Side chain by side chain: a minibinder for a luciferase-like protein

The target is a bacterial protein of the luciferase-like family, or possibly one domain of it. The site centres on a beta strand, flanked by loops and a helix, and mixes hydrophobic side chains with positively charged ones.

Target sequence: MAVNDAEHISWPRTKHLPAVDHQGVYPRPYQDKLPIWLGVGGTPQSAVRAGKLGLPLALGIIGGEPVRFAPLFDLYRAAASKAGHDPASLETSLNVHGFVAETSQAARDIYSGPHNEVMTRLGAERGWTPATREQFDTMSGPSGALFVGGPAELTDKILAHHEIFGFTRITIQMAIGRLDHKSLMNAIEILGTRVAPDVRKALGGTVRAKLLRGSGRRPSLNG

Starting minibinder, 64 residues: PEIYREPDGTVVVEFPDQMFVVTRNPDGTHEFSVFPFSDDWDLESGIETVQRLFRSGEIVRAFN

In silico complex, binder last:
Amino acid sequence: MAVNDAEHISWPRTKHLPAVDHQGVYPRPYQDKLPIWLGVGGTPQSAVRAGKLGLPLALGIIGGEPVRFAPLFDLYRAAASKAGHDPASLETSLNVHGFVAETSQAARDIYSGPHNEVMTRLGAERGWTPATREQFDTMSGPSGALFVGGPAELTDKILAHHEIFGFTRITIQMAIGRLDHKSLMNAIEILGTRVAPDVRKALGGTVRAKLLRGSGRRPSLNG
Amino acid sequence: PEIYREPDGTVVVEFPDQMFVVTRNPDGTHEFSVFPFSDDWDLESGIETVQRLFRSGEIVRAFN
Repeated sequence: MAVNDAEHISWPRTKHLPAVDHQGVYPRPYQDKLPIWLGVGGTPQSAVRAGKLGLPLALGIIGGEPVRFAPLFDLYRAAASKAGHDPASLETSLNVHGFVAETSQAARDIYSGPHNEVMTRLGAERGWTPATREQFDTMSGPSGALFVGGPAELTDKILAHHEIFGFTRITIQMAIGRLDHKSLMNAIEILGTRVAPDVRKALGGTVRAKLLRGSGRRPSLNG
Repeated sequence: PEIYREPDGTVVVEFPDQMFVVTRNPDGTHEFSVFPFSDDWDLESGIETVQRLFRSGEIVRAFN
């Protein structure tokens, strides 16, 4: 099955937890090691801690320029190596917000309202000014944190960031605020049938695109 | 910690200093992401607690 945009597909695909193990009719959801990702919002101490513990690292970015955080993955890998883990065996994920539609214009037009309503509400509690369409357009550009565009633009942005980060997974959260269901379902279809195959083709099948349907982001996730 | 289900189907195990977000994969396995609320969070204690709650079935039951 190709990446399912609405579902979390685990990179480890562990074989330690059989779907149903009825030895004497007692299913046992065995995972020898729970896949616990350390989610970080940009602190070096968190990246070092994940490396020391040998935990997969998930870097959540909702603003700014994501590539400025690429050194955190280097720090993580160095800390893992120093602690005796094989960094090549450890998973890394870039977790972003994004959206895809048939064209880049449509994607930005559909997503800006729902996204900006949520960001304005969250920002008001922190003294931030209301989010504007101009800020949204800037953030959805090639260097911005919003992975919003048509299929080709989104594919290019993912590949450009993969070149810099070397992540083994990218997670794009599309559901936000009052984004209508039909637009979300169409985005999931486009991601799964066009973007994900093109990314896998370019990278040889080593990276997965994943959509998470999260409830709003907790404020401390970036801090 | 408090265990609750989100409208999107994920389960959260929330501590005063961190939260674990739990996702169930199509193959029935689970994946966890931990997010700190502060710089001095007790990650190791949180992991130990979540592992215990998973083995006991409390987390799995929250998906039902």

Every structure here is a computer model, and every effect on binding is predicted rather than measured. At the start, the binder's fourth strand lies alongside the target, forming backbone hydrogen bonds with target Pro35, Trp37 and Gly39, while its helix rests on target Leu34, Ile36 and Leu53. Each trial mutates the template, meaning the best design so far, and is judged against it.

1. What does Asp8Thr do in a binder loop? The aspartate lies against target Arg213 and Gly214 and hydrogen-bonds to the backbone of Gly214 and Ser215. Result: predicted binding is about the same, and the template stays. The binder shifts, leaving threonine only grazing target Asn4, Asp5, Ala6 and Arg213. The lost hydrogen bonds may be worth little because water can replace them.

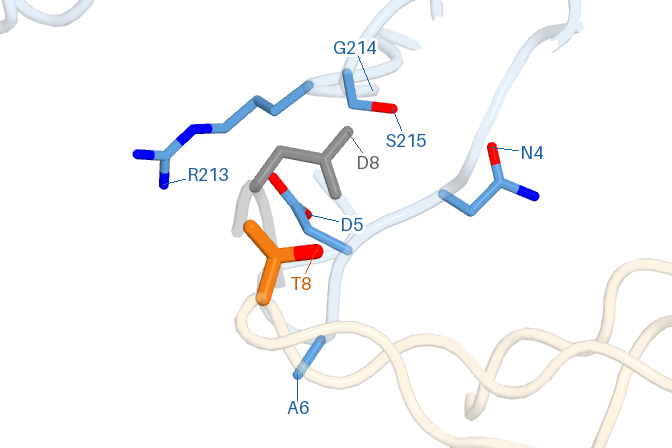
Asp8Thr, with the old side chain in gray, the new one in orange, and target Asn4, Asp5, Ala6, Arg213, Gly214 and Ser215 in blue. Throughout, dashed lines are the polar contacts of just the one model drawn; the description keeps to bonds found in a majority of the models.

2. How does Asp39Phe fare in another binder loop? The aspartate just brushes target Gln45. Result: the model sees no real difference, so Asp39 remains. Phenylalanine finds no lasting partner on the target, and a hydrophobic ring presumably adds little without a surface to cover.

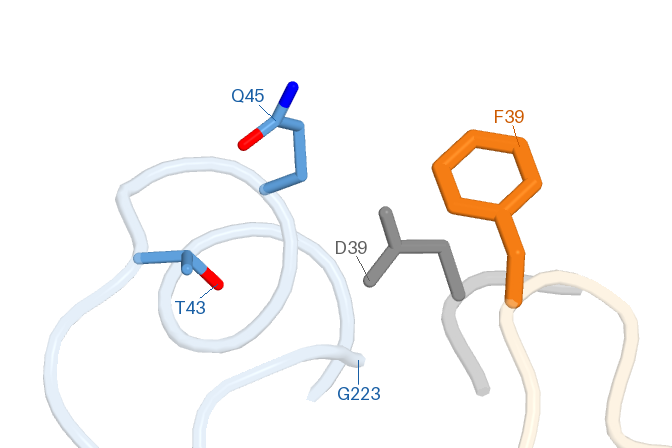
Asp39Phe, shown with target Thr43, Gln45 and Gly223.

3. What about His30Thr, in the binder's fourth strand? The histidine is linked to target Gln31 by a backbone hydrogen bond. Result: predicted binding is stronger, and Thr30 enters the template. In the shifted pose, threonine makes only light contact with target Gln31 and Pro35, which does not explain the gain. Its beta-branched side chain suits strands, so it may steady the one that meets the target.

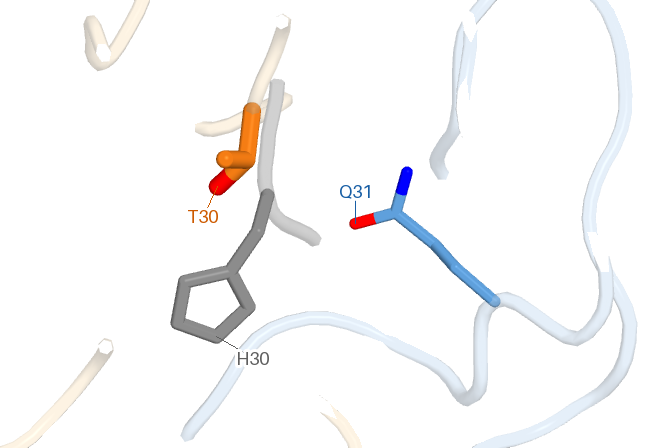
His30Thr, shown with target Gln31.

4. What happens when Glu6Arg reverses a charge in the binder's first strand? The glutamate hydrogen-bonds to target Ser215 and forms a salt bridge with Arg217. Result: the variant is less likely to bind, by the model, and is dropped. It cannot be placed reliably on the target. A plausible cause is that attraction to target Arg217 turns into repulsion.

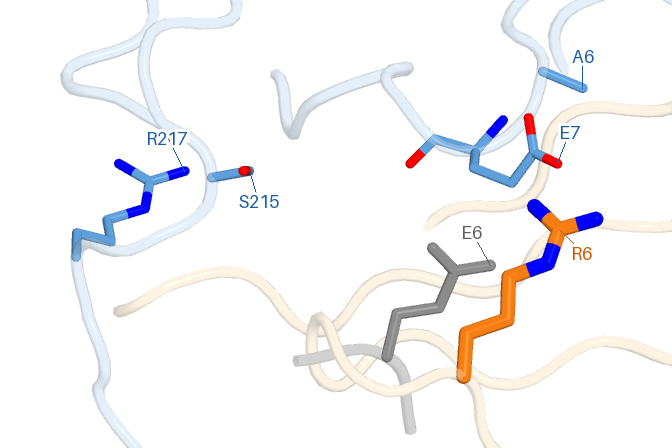
Glu6Arg, shown with target Ala6, Glu7, Ser215 and Arg217.

5. Does Val21Leu matter in the binder's third strand? The valine has no consistent contact with the target. Result: predicted binding is weaker, so Val21 stays. No dependable pose emerges, and contacts offer no explanation. Leucine is larger and less inclined to form strands, so it might disturb the binder's own fold.

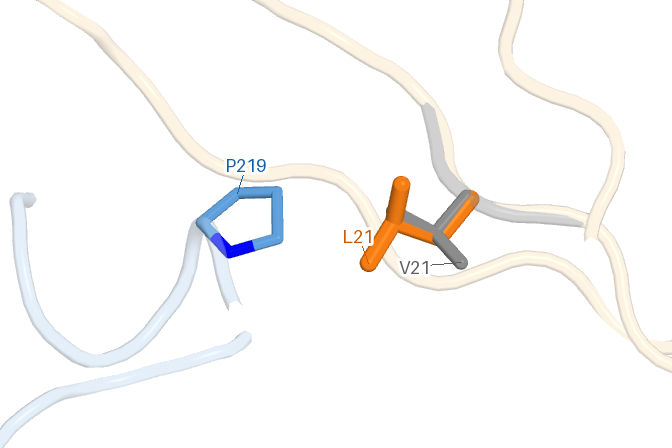
Val21Leu, with the variant laid onto the earlier design's pose and target Pro219 drawn.

6. What follows from Trp41Ala, in the loop before the binder's helix? The tryptophan packs against target Leu38 and Arg49. Result: by the model, this design is more likely to bind, and it becomes the template. Ala41 has a backbone hydrogen bond to target Arg49. As the pose adjusts, binder Asp39 gains one too, and binder Pro36 and Leu43 reach target Leu38, although binder Glu31 loses its hydrogen bond to target Trp37. Removing the bulky ring seems to let its neighbours settle closer.

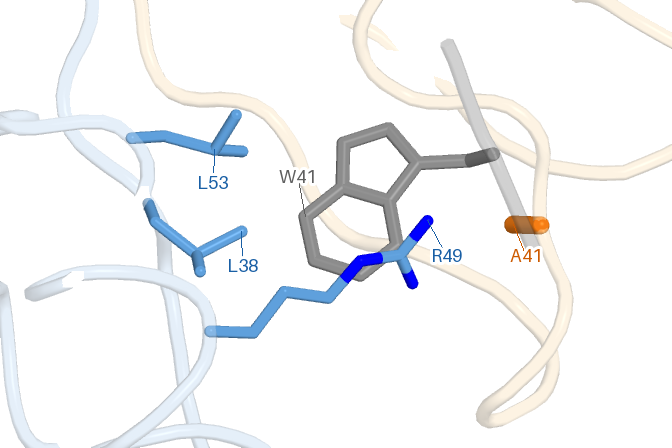
Trp41Ala, shown with target Leu38, Arg49 and Leu53.

7. How does the binder's helix take Gln51Tyr? In the template, the glutamine lightly touches target Leu34 and Ile36. Result: predicted binding is far weaker, and Gln51 is retained. The variant's placement is too uncertain to read contacts from. A rigid aromatic ring may not fit where the slimmer, flexible glutamine does.

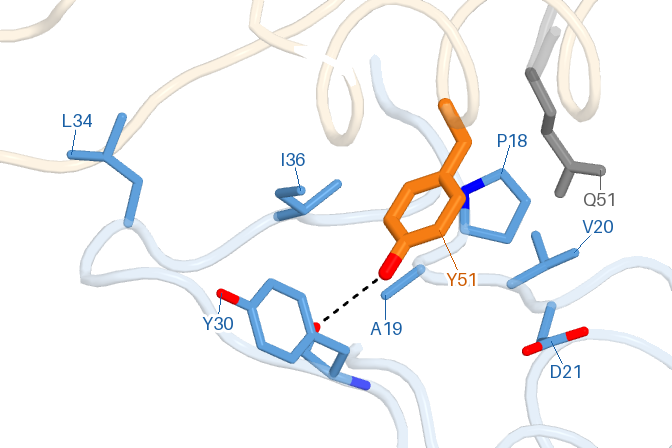
Gln51Tyr, shown with target residues including Tyr30, Leu34 and Ile36.

8. What does Phe32Glu do in the binder's fourth strand? The phenylalanine rests on target Leu34 and Ile36, while its backbone pairs with Pro35 and Trp37. Result: the model rates the variant less likely to bind, and the template is unchanged. The binder takes a different pose, in which Glu32 has no stable target contact. Burying a negative charge against hydrophobic side chains is probably too costly for the original arrangement.

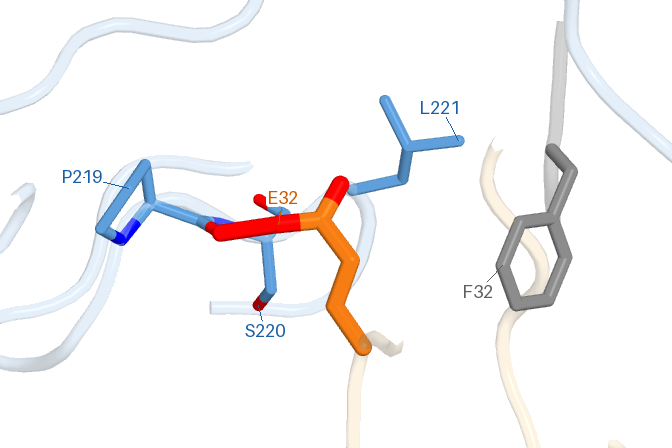
Phe32Glu, with the old binder laid onto the new pose and target Pro219, Ser220 and Leu221 drawn.

9. What comes of adding a side chain with Gly9His? This glycine, in the binder's second strand, makes no regular contact with the target. Result: predicted binding hardly moves, and Gly9 stays. Histidine also fails to engage the target, though a shift brings binder Asp39 against target Gln45. The position appears to lie outside the interface.

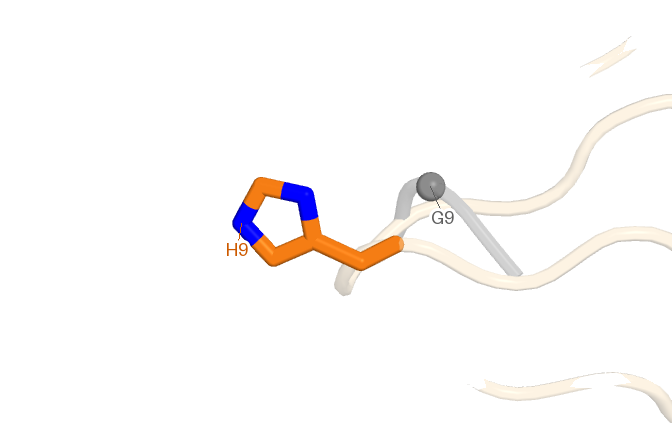
Gly9His, with the old binder laid onto the new pose and no target residue close enough to draw.

10. What is the effect of Leu43Trp in the binder's helix? The leucine sits against target Leu38, Arg49 and Leu53. Result: the design is far less likely to bind, by the model, and is set aside. No trustworthy pose is found. Tryptophan is also hydrophobic, so its size and shape are the likelier problem.

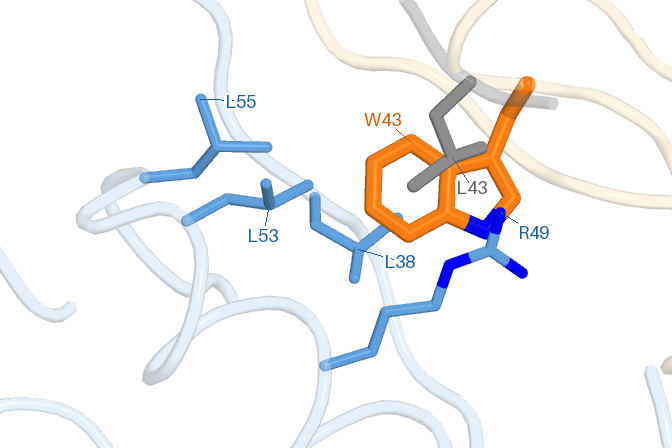
Leu43Trp, shown with target Leu38, Arg49, Leu53 and Leu55.

11. Does the hydroxyl added by Phe20Tyr make a difference? The phenylalanine reaches from the binder's third strand to target Ile36. Result: the two designs are about equally likely to bind in the model, so Phe20 remains. Tyrosine keeps the contact, while binder Glu6 loses its salt bridge to target Arg217 as the pose shifts. The shared ring probably does the work here, and that bridge looks dispensable.

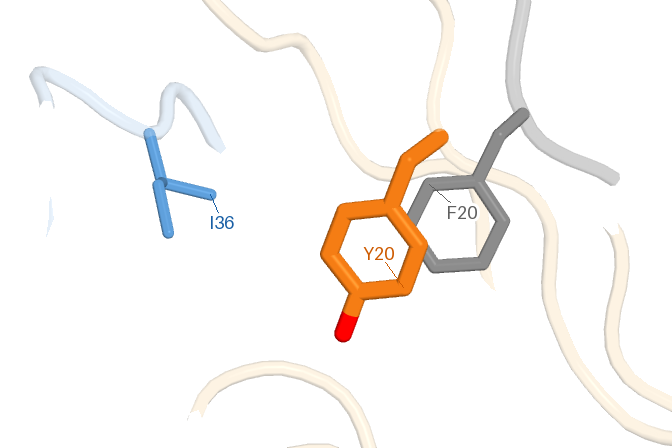
Phe20Tyr, shown with target Ile36.

12. How does Ser33Ile play out in the binder's fourth strand? The serine only skims target Trp37. Result: predicted binding is far stronger, and Ile33 is carried forward. Isoleucine packs against target Trp37 and Leu212, although binder Glu31 slips off target Trp37 and binder Val34 off target Ile36. The likely benefit is twofold: isoleucine covers hydrophobic surface that small, polar serine cannot, and its branching favors the strand conformation.

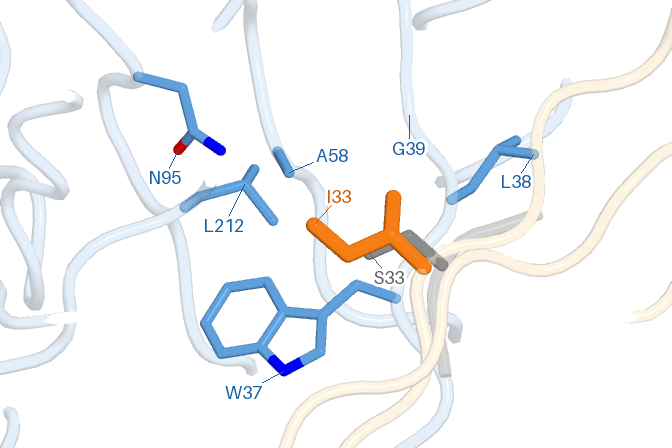
Ser33Ile, shown with target Trp37, Leu38, Gly39, Ala58, Asn95 and Leu212.

13. And Ser38His, in the binder loop after that strand? This serine makes glancing contact with target Arg49. Result: there is little change in predicted binding, and Ser38 is kept. Histidine has no steady target partner. Elsewhere, binder Glu31 hydrogen-bonds to target Trp37, and binder Val34 and Phe54 meet target Ile36 and Gln31 respectively. Extra contacts in a shifted pose need not mean a better design.

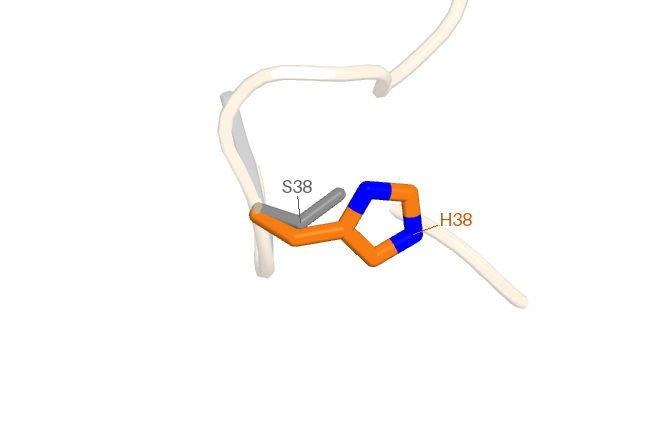
Ser38His, with the old binder laid onto the new pose and no target residue near enough to draw.

14. What happens when Phe35His puts a more polar ring on the binder's fourth strand? The phenylalanine lies on target Gly39 and Pro219. Result: predicted binding holds about level, leaving Phe35 in place. Histidine merely grazes target Gly39, while binder Val34 regains target Ile36. Either the phenylalanine's packing contributes little, or the shift compensates for its loss.

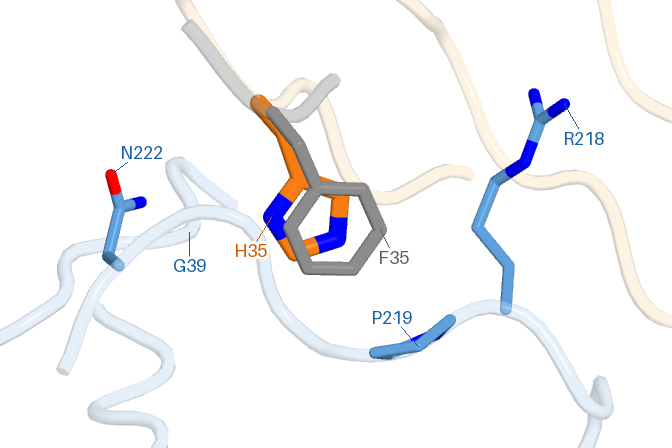
Phe35His, shown with target Gly39, Arg218, Pro219 and Asn222.

15. What does Ala41Tyr bring to the loop before the binder's helix? The alanine has a backbone hydrogen bond to target Arg49. Result: predicted binding is weaker, so the template keeps Ala41. Tyrosine preserves that bond and packs against the arginine. However, binder Pro36 leaves target Leu38, binder Asp39 loses its bond to target Arg49, and binder Ile47 leaves target Leu55. Like tryptophan, this ring seems to make its own contact at its neighbours' expense.

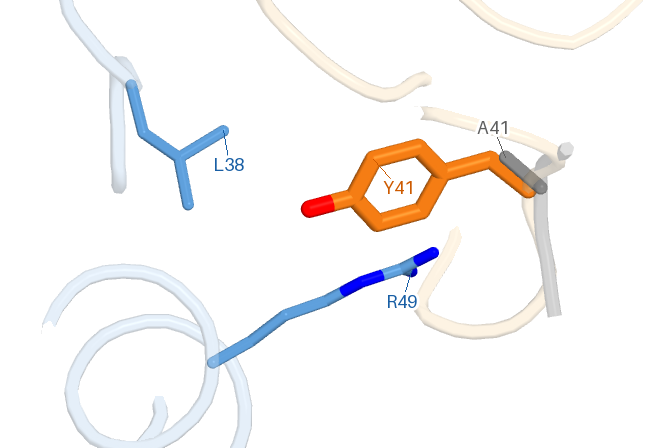
Ala41Tyr, shown with target Leu38 and Arg49.

16. How does Leu43Trp fare now that the template carries Ile33? The leucine still contacts target Leu38, Arg49 and Leu53. Result: predicted binding is again far weaker, and Leu43 stays. This time tryptophan touches the same residues plus target Leu55, which binder Ile47 no longer reaches. The larger ring may wedge the helix out of a snug fit.

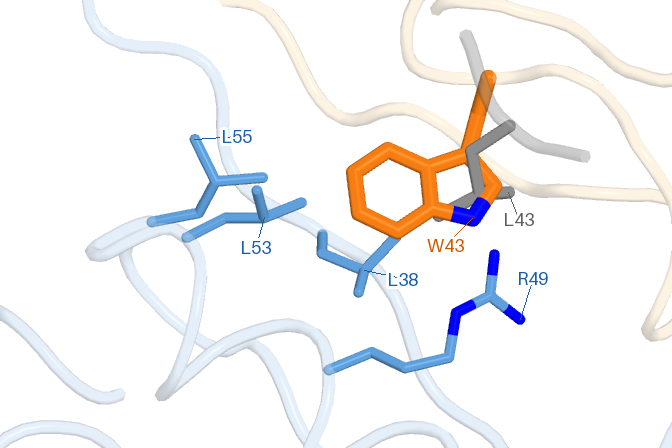
Leu43Trp, drawn with target Leu38, Arg49, Leu53 and Leu55.

17. What if Glu31Leu makes the binder's fourth strand more hydrophobic? The glutamate rests on target Pro35 and forms salt bridges with Arg169 and Lys210. Result: by the model, the variant is far less likely to bind, and Glu31 is retained. The binder adopts a different pose, with no lasting target contact for Leu31. The charge pairing probably helps hold the strand in register, a job leucine cannot do.

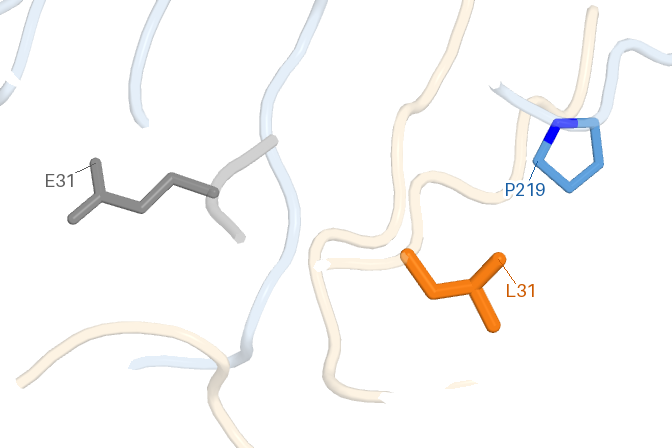
Glu31Leu, with the old binder laid onto the new pose and target Pro219 drawn.

18. What does Phe32Ala do in the same strand? The phenylalanine still covers target Leu34 and Ile36, with backbone hydrogen bonds to Pro35 and Trp37. Result: predicted binding is stronger, and Ala32 joins the template. Alanine gives up target Ile36 but keeps Leu34 and the backbone pairing. Binder Thr29 now packs against target Pro29 and binder Thr30 against target Leu34, though binder Arg24 comes near the like charge of target Arg28. A small side chain may let the strand seat better, which suggests that glutamate's problem here is its charge rather than the missing ring.

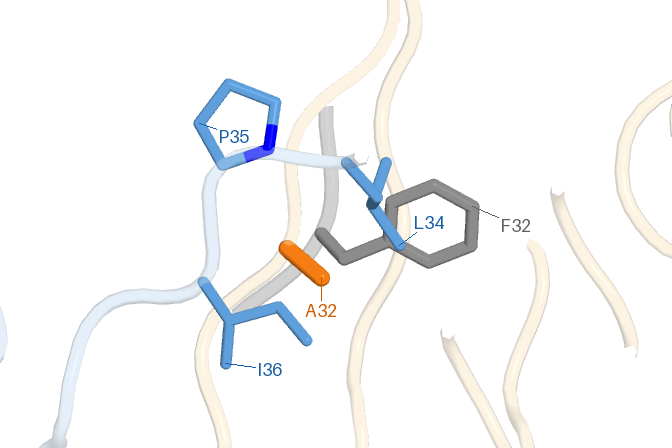
Phe32Ala, shown with target Leu34, Pro35 and Ile36.

The best design overall is His30Thr + Phe32Ala + Ser33Ile + Trp41Ala. Its predicted binding is far stronger than that of the start, and its interface is modelled with confidence.

Final sequence: PEIYREPDGTVVVEFPDQMFVVTRNPDGTTEAIVFPFSDDADLESGIETVQRLFRSGEIVRAFN

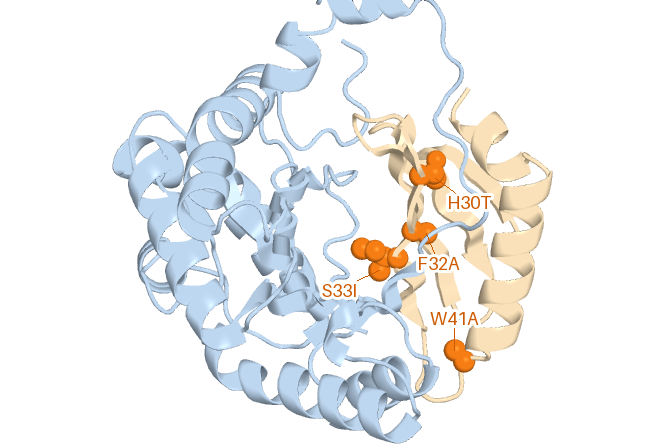
The whole final complex, with the target in pale blue, the binder in pale orange, and side chains that differ from the start as orange spheres.

What does this target want from a binder? The predictions favor a strand that pairs with the target's own, joining the backbones of binder positions 32 and 34 to target Pro35, Trp37 and Gly39. Along that binder strand, they prefer threonine to histidine at 30, an acidic residue at 31 facing target Arg169 and Lys210, a small nonpolar residue at 32, and a branched hydrophobic one at 33 against target Trp37.

Beside the strand, they favor a closely fitting loop and helix. Alanine at binder position 41 appears to let its neighbours approach target Leu38 and Arg49. Leucine at binder position 43 suits the patch of target Leu38, Arg49 and Leu53, and binder Gln51 lies over target Leu34 and Ile36, hydrogen-bonding to the backbone of the former. Binder Ile47 and Phe54 extend this face, though neither is varied here.

The predictions argue against large aromatic rings at binder positions 41, 43 and 51, a negative charge at 32, trading the charge at 31 for a hydrophobic side chain, arginine at 6 and leucine at 21. They are largely indifferent to the mutations tried at 8, 9, 20, 35, 38 and 39. Overall, they favor side chains sized to let strand and helix sit against the target together.